Student: The surface this nanobody covers is mostly helical, with nonpolar side chains among lysines, glutamates and an arginine, plus a short stretch of loop. It belongs to a probable transcriptional regulator from Microscilla.

The target sequence: MNTVEQIIEKIKQIRKERKIKQEALAKAIGVTTGQYSHYETLKTEISLSNFLKILAYFEMSVKDFFMLDSATISKENLDEVIQRLESLRDGNE

The starting nanobody: QVQLVESGGGSVQAGGSLRLSCAASGSISSIFLLGWYRQAPGKQRELVAAIWFDDTPNYADFVKGRFTISRDNAKNTVYLQMNSLKPEDTAVYYCKAMKLTGSSDLGWDHYWGQGTQVTVSS

Co-folded model of the target and the binder:
């Protein structure tokens, strides 16, 4: 499973565990329900910005999100994701 | 960290309008979400409206087009224009910011203002 598939599967798991409908999450991050469904079915790749909005909605850190269960991501892929998110945090991505 | 100062609360009759302001100061460069929550007596605090760093707004369902959130980036201030106010809008309104932490965890720090009272009489 590649990094995007791993991210989406974890998002789906957390959403279902918290009993959040796709419509509610889509509304919270400012996309249509159809567009959100395309993220969860991998028809459209989620942007880093929308991924961060989902983590903010879940009130989860990036670290906690990737460590939530036994799923793993390579150190190189995780380091790249963190670097891009830190750039977004600092205001100009 | 981040300091949030609300203003613009007060008393108004039903159907009236108020404009709330929330000025953010301090370490504000990585604020990701800025907005408003409210709490009526005996109720839990609930989202009213928030604006993401990319100016995308999110409104609670009960707003139904009556409120508009906006931001002035030059002043680091978010506004809530509240129109067609109803007695059920009576609450303390709190400004909230979510900021990405400086830690390697890339977590969220939450900051709250002290609140401003909005009272809508019938």

How do the two meet?

Tutor: Every structure and effect on binding here is a prediction, however plausible, and none is measured. Numbering is sequential along each chain, not an antibody scheme. The binder's CDR2 lies against target Ala28, Ile29 and Lys53. Its CDR3 pairs backbone to backbone with target Val62 and Lys63 and sets two binder side chains, Leu106 and Trp108, on largely nonpolar patches. Each round mutates the best design so far, the template.

Student: What comes of Leu106Tyr with Gly107His in CDR3?

Tutor: The pair is predicted to be neutral, so the template stays. Tyrosine keeps leucine's contacts with target Val62, Ile82, Leu85, Glu86 and Arg89 and adds a hydrogen bond to Glu86, while position 107 still only grazes target Ser61. Neighbouring binder residues lose contacts with target Arg89 and Lys63, which may offset the new bond.

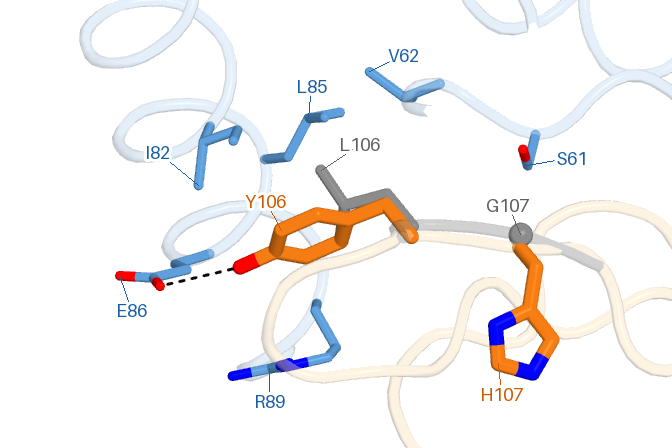
Leu106Tyr and Gly107His near target Ser61, Val62 and Glu86, with old side chains gray, new ones orange and target residues blue. Throughout, dashed lines are the polar contacts of just the one model drawn; only those that persist from model to model count as bonds in the text.

Student: And Trp52Glu, Leu100Glu and Asp105Val?

Tutor: They bring a large predicted loss, with no reliable pose. In the template, binder Trp52 rests on target Ile29, Lys53 and Ala56, Leu100 on target Arg89, and Asp105 forms a salt bridge with target Lys63. Putting charges where hydrophobic side chains pack is a plausible cause, but no single mutation can be blamed.

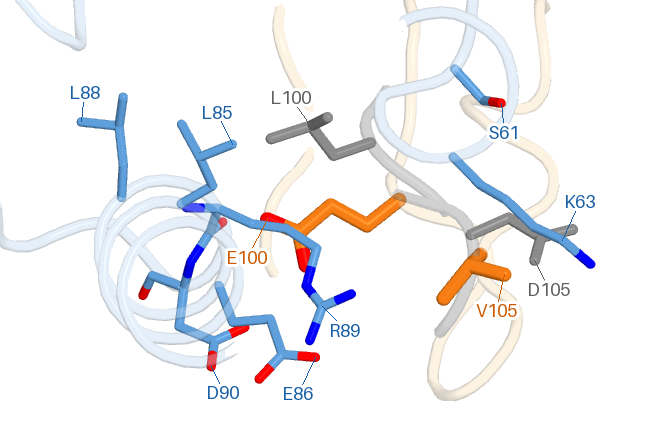
Asp105Val and Leu100Glu laid onto the template's pose, near target Lys63 and Arg89.

Student: How about Phe32Trp in CDR1 with Asn58Tyr in CDR2?

Tutor: Predicted affinity is far lower. The template's Phe32 lies against target Leu52 and Lys53, and its Asn58 against target Ala28. Both replacements are bulkier, so crowding is possible, though the variant has no dependable pose to confirm it.

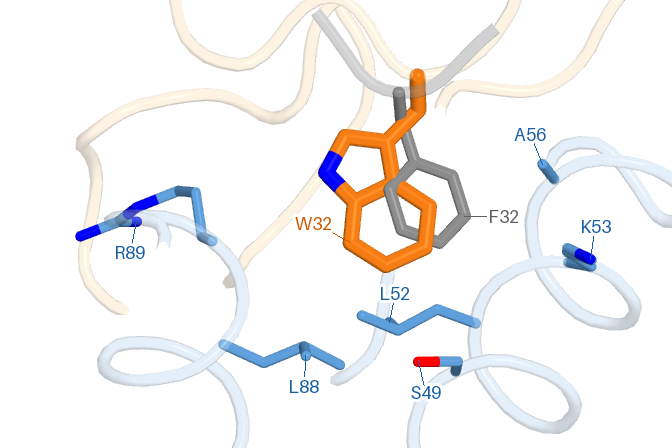
Phe32Trp beside target Leu52, Lys53 and Ala56.

Student: What about Met98Phe, Ser103Thr and Gly107Ala in CDR3?

Tutor: That variant badly underperforms in silico, and its placement is uncertain. Binder Met98 originally touches target Ala56, while the other two only brush the target. A rigid ring may not fit where methionine bends, or the loop may be sensitive to the smaller changes.

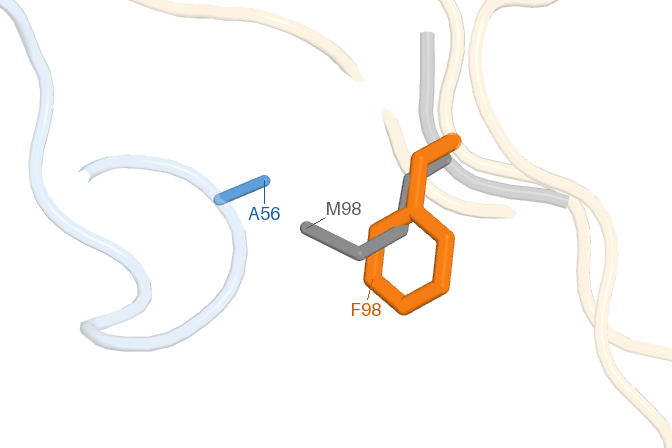
Met98Phe superimposed on the template's pose beside target Ala56.

Student: What do Ser30Arg and Tyr59Arg do?

Tutor: Predicted affinity is about level, and neither is kept. In CDR1, Arg30 reaches target Asp90 but brings its positive charge near target Arg89, effects that may cancel. Binder position 59 bonds to target Lys27 through its backbone, which arginine does as tyrosine did.

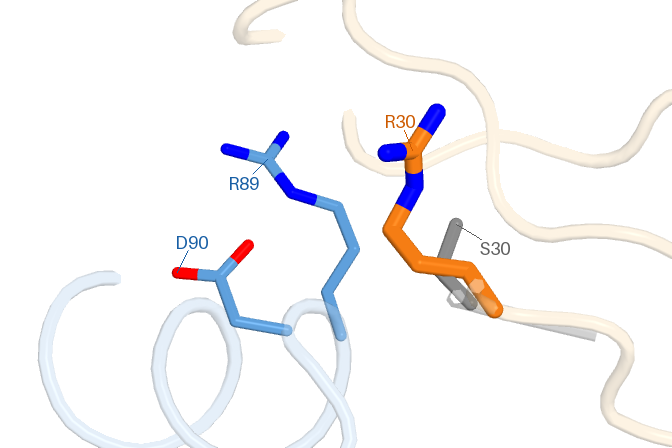
Ser30Arg next to target Arg89 and Asp90.

Student: And Trp108Met alone?

Tutor: By the model, it is far less likely to bind, and no clear pose emerges. The binder's tryptophan spreads over target Leu52, Leu55, Ala56, Glu59 and Met60 and hydrogen-bonds to the Met60 backbone. Methionine is hydrophobic too, but lacks both the broad ring and its NH donor, which probably explains the loss.

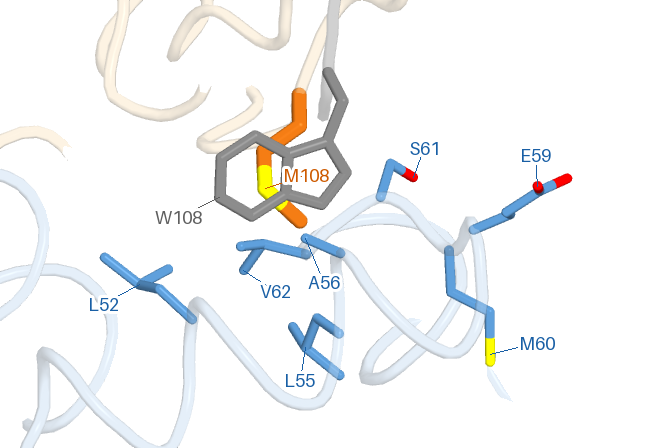
Trp108Met among target Leu52, Leu55, Ala56 and Met60.

Student: How does Trp52Tyr fare in CDR2?

Tutor: It performs much like the template in silico and is not adopted. Tyrosine keeps the hydrogen bond to the target's Ala28 backbone and the contact with Lys53, but gives up Ile29 and Ala56. Binder Thr56 gains a hydrogen bond to target Lys53, perhaps making up for the smaller ring.

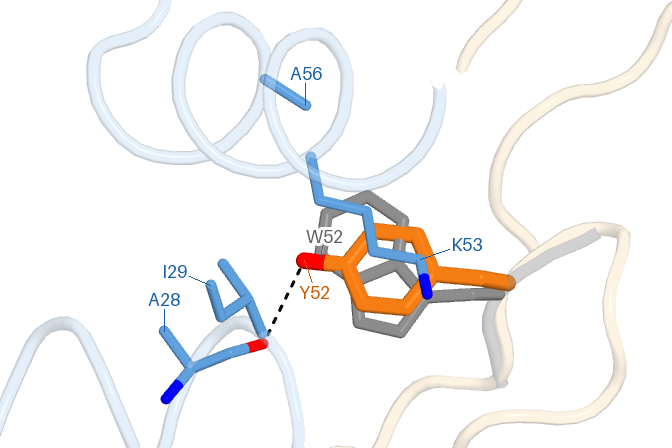
Trp52Tyr with target Ala28, Ile29, Lys53 and Ala56.

Student: What happens with Leu106Glu?

Tutor: It is predicted to be strongly deleterious, leaving no trustworthy pose. Leucine sits among target Val62, Ile82 and Leu85, beside Glu86. A carboxylate there would have to shed water and approach another negative charge. Since tyrosine is tolerated, charge seems a likelier problem than size.

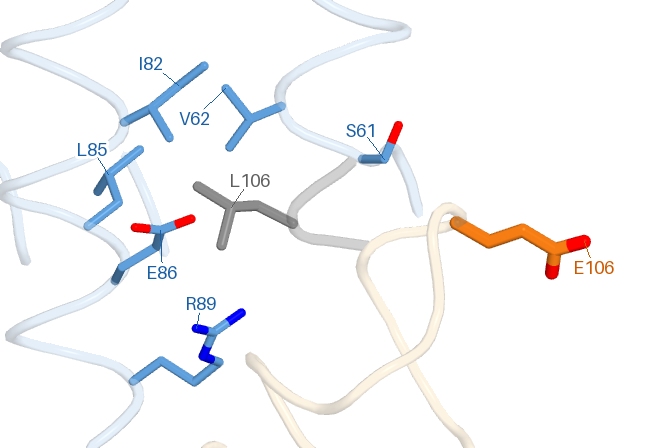
Leu106Glu laid onto the template's pose among target Val62, Ile82, Leu85 and Glu86.

Student: And Ser29Glu in CDR1?

Tutor: There is no real predicted gain or loss, so the template stands. Neither side chain makes lasting contact with the target. Binder Asp105 loses its salt bridge to target Lys63, apparently at little cost.

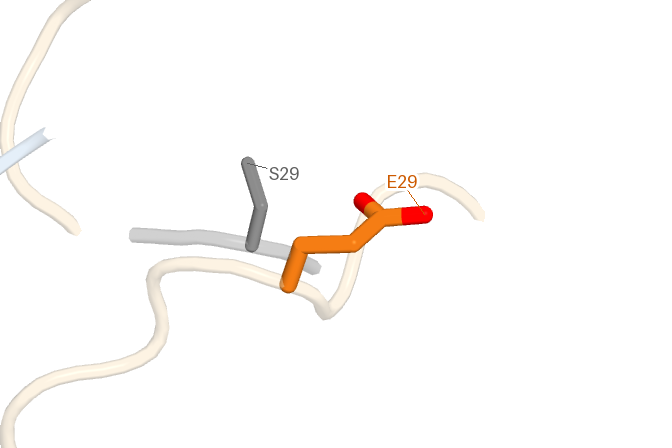
Ser29Glu, with no target residue near enough to draw.

Student: What does Trp108Ile give?

Tutor: A large predicted loss, again without a settled pose. Short, branched isoleucine is unlikely to cover the target patch from Leu52 to Met60, and its side chain cannot bond to the backbone there. Together with methionine, it suggests that hydrophobicity alone is not enough at this position.

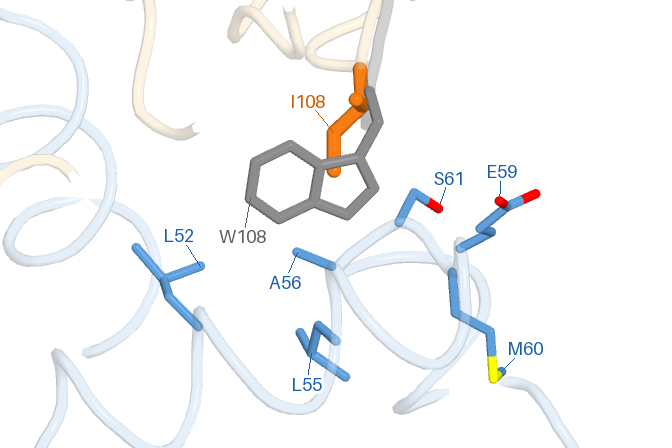
Trp108Ile overlaid on the template's pose near target Leu52, Leu55 and Met60.

Student: How about Thr101Ser in CDR3?

Tutor: Predicted affinity is higher, and this becomes the template. Both residues hydrogen-bond to target Arg89 through their backbone, and serine simply lacks a methyl group. Elsewhere, the salt bridge to target Lys63 and a contact with target Ile82 drop out, so the contacts do not explain the gain.

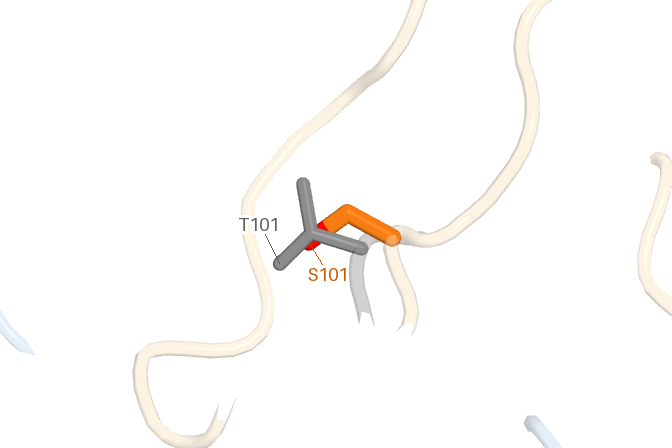
Thr101Ser, with no target residue close enough to be shown.

Student: What of Phe32Asp with Asp105Pro?

Tutor: The pair is much less likely to bind, by the model, and cannot be placed reliably. Binder Asp105 pairs its backbone with target Val62 and Lys63, and proline, rigid and lacking an amide hydrogen, could disrupt that. Aspartate at 32 also puts a charge where a ring met target Leu52. Either could be responsible.

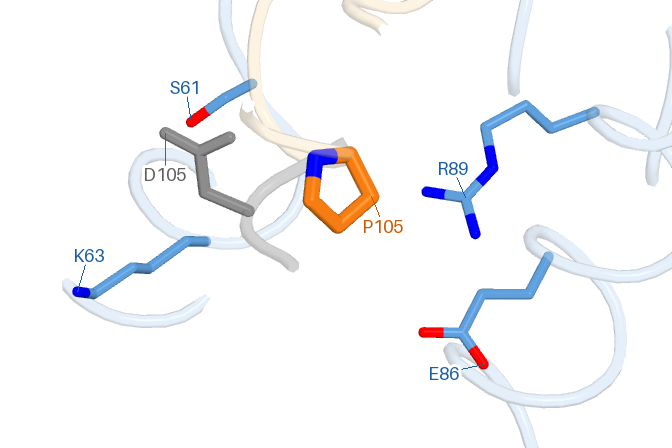
Asp105Pro laid onto the template's pose near target Ser61 and Lys63.

Student: And Met98Gln, Gly102Arg and His110Ile, all in CDR3?

Tutor: Together they outperform the template in silico and are carried forward. Gln98 still touches target Ala56, and its amide adds a hydrogen bond to that residue's backbone. Where glycine only skimmed target Arg89, Arg102 makes a backbone hydrogen bond to it and a salt bridge with target Glu93. Ile110 rests on target Glu59, which histidine hardly reached, and binder Lys96 gains a salt bridge to that glutamate. The credit cannot be divided from this round.

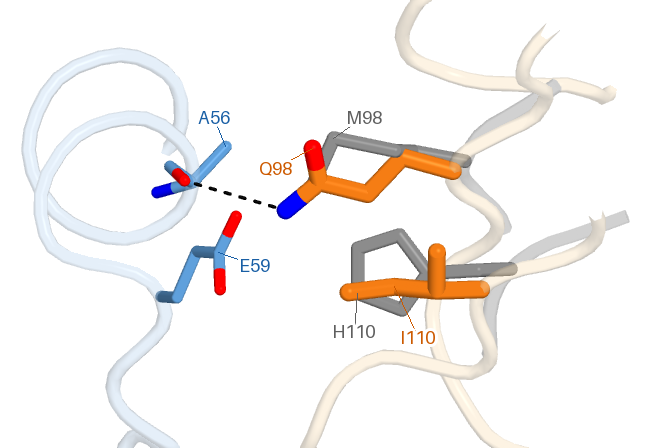
Met98Gln and His110Ile with target Ala56 and Glu59.

Student: What does Asp54Glu do in CDR2?

Tutor: It lowers predicted affinity, so aspartate stays. Both acids form a salt bridge with target Lys53, but with glutamate, binder Trp52 loses its hydrogen bond to target Ala28 and binder Asn58 rearranges its contacts. The extra methylene may shift the loop to keep the charges paired.

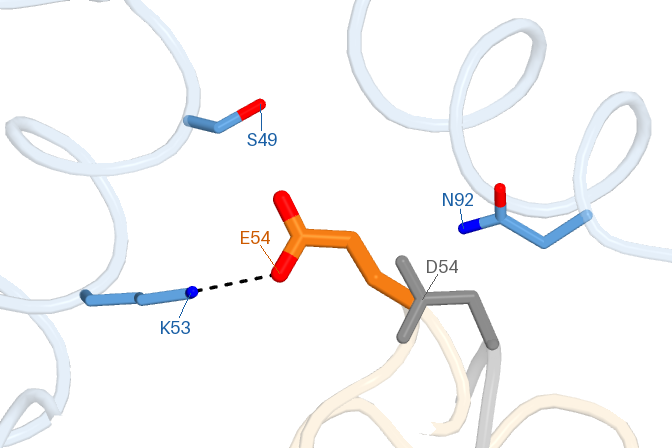
Asp54Glu near target Ser49, Lys53 and Asn92, with the old binder laid onto the new pose.

Student: And Leu100Arg in CDR3?

Tutor: It is predicted to be neutral and is left behind. Arginine keeps leucine's contact with target Arg89, reaches Leu88 and hydrogen-bonds to the Leu85 backbone. Repulsion from Arg89 may cancel those additions.

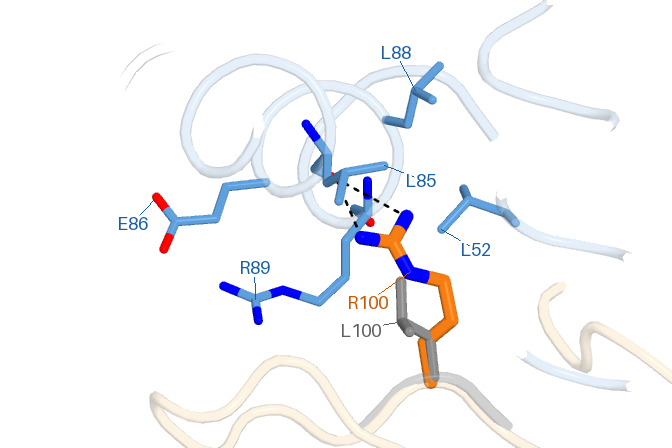
Leu100Arg beside target Leu85, Leu88 and Arg89.

Student: How do Asn58Phe and Gln98Met fare?

Tutor: They underperform in silico. Phenylalanine still touches target Ala28 but loses asparagine's hydrogen bond to target Lys27, while the return to methionine removes the bond to the target's Ala56 backbone. That fits a useful role for binder Gln98, although the ring at 58 could also be at fault.

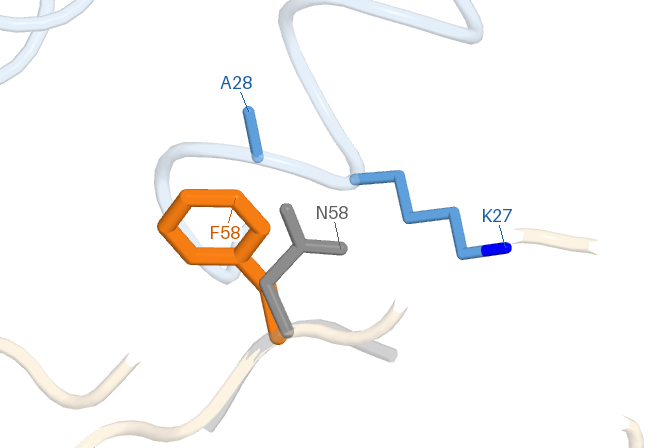
Asn58Phe next to target Lys27 and Ala28.

Student: What about Leu106Phe?

Tutor: By the model, it is about as likely to bind, and leucine remains. Phenylalanine keeps the backbone bond with target Val62 and lies against the same target residues. This patch seems to accept a larger hydrophobic side chain without rewarding it.

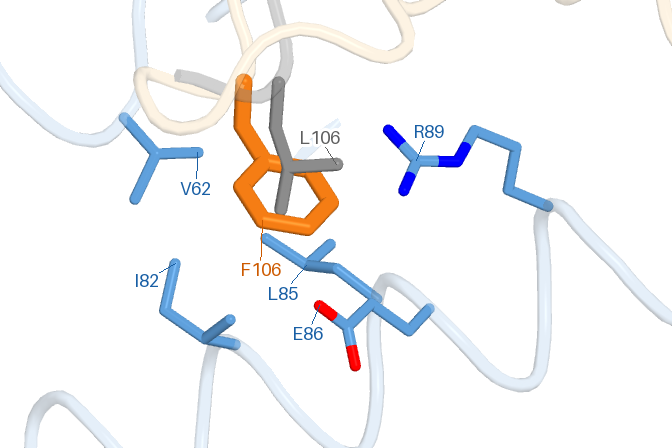
Leu106Phe among target Val62, Ile82, Leu85, Glu86 and Arg89.

Student: And Asn58Ile with Leu100Met?

Tutor: This is a predicted gain, and both enter the template. Binder Met100 touches target Leu52 as well as Arg89, perhaps because its unbranched chain reaches farther. Binder Ile58 stays on target Ala28 without asparagine's bond to Lys27, so that bond appears dispensable. Binder Phe53 gains contact with target Lys53, while binder Tyr59 and Lys96 lose their links to target Lys27 and Glu59. Either mutation could carry the benefit.

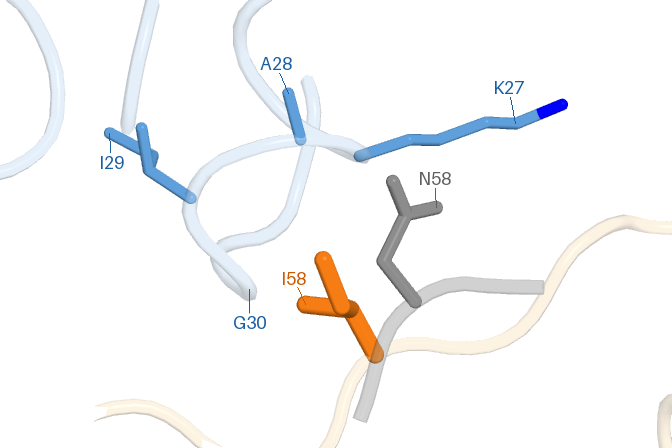
Asn58Ile with target Lys27, Ala28, Ile29 and Gly30.

Student: What comes of Phe32Thr with Tyr59Ser?

Tutor: The pair is predicted to be beneficial and is kept. Threonine touches target Leu52 as phenylalanine did, and binder position 59 has no stable contact before or after. Binder Phe53 and Trp108 gain contact with Leu52, and binder Thr56 hydrogen-bonds to target Lys53. A smaller residue at 32 may let its neighbours settle closer, though its effect is not isolated.

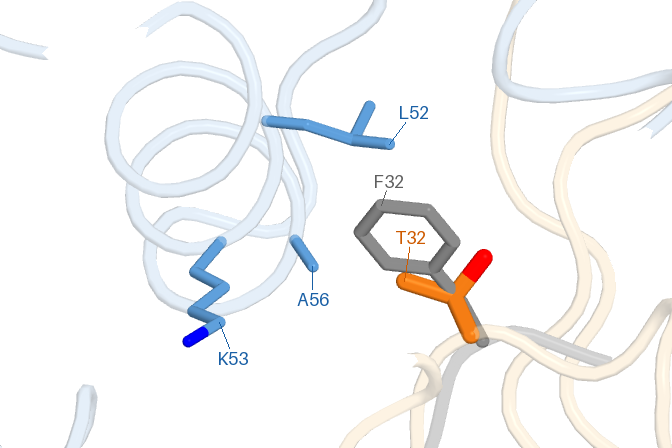
Phe32Thr beside target Leu52, Lys53 and Ala56.

Student: Which design is best overall?

Tutor: The one from that round, with a confidently modelled interface and far higher predicted affinity than the start. It carries Phe32Thr, Asn58Ile, Tyr59Ser, Met98Gln, Leu100Met, Thr101Ser, Gly102Arg and His110Ile.

Its sequence: QVQLVESGGGSVQAGGSLRLSCAASGSISSITLLGWYRQAPGKQRELVAAIWFDDTPISADFVKGRFTISRDNAKNTVYLQMNSLKPEDTAVYYCKAQKMSRSSDLGWDIYWGQGTQVTVSS

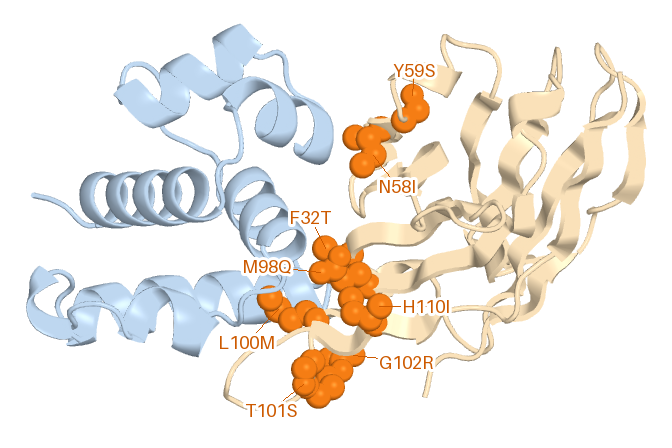
The final complex, with the target pale blue, the binder pale orange and side chains that differ from the start as orange spheres.

Student: So what does this target want from a binder?

Tutor: The predictions favor a CDR3 anchored by Trp108, whose ring covers the target patch around Leu52, Leu55 and Ala56 while bonding to the backbone. They favor a hydrophobic or aromatic side chain at binder position 106, and backbone pairing from 105 and 106 to target Val62 and Lys63. In CDR2, tryptophan or tyrosine serves at 52, and aspartate suits 54 better than glutamate as a partner for target Lys53.

They also favor, though only as parts of combined changes, a glutamine at binder position 98 that bonds to target Ala56, methionine at 100, isoleucine at 58 and 110, a small uncharged residue at 32, and arginine at 102 near the target's acidic end, where it pairs with Asp90 in the final design. Serine at 101 is favored on its own, for no evident reason.

The clearest things to avoid, by the model, are a smaller nonaromatic residue at binder position 108 and a negative charge at 106. Proline at 105 and bulkier rings at 32, 58 or 98 are suspect, though none is tested alone, and arginine at 30 or 100, close to target Arg89, adds contacts without a predicted gain.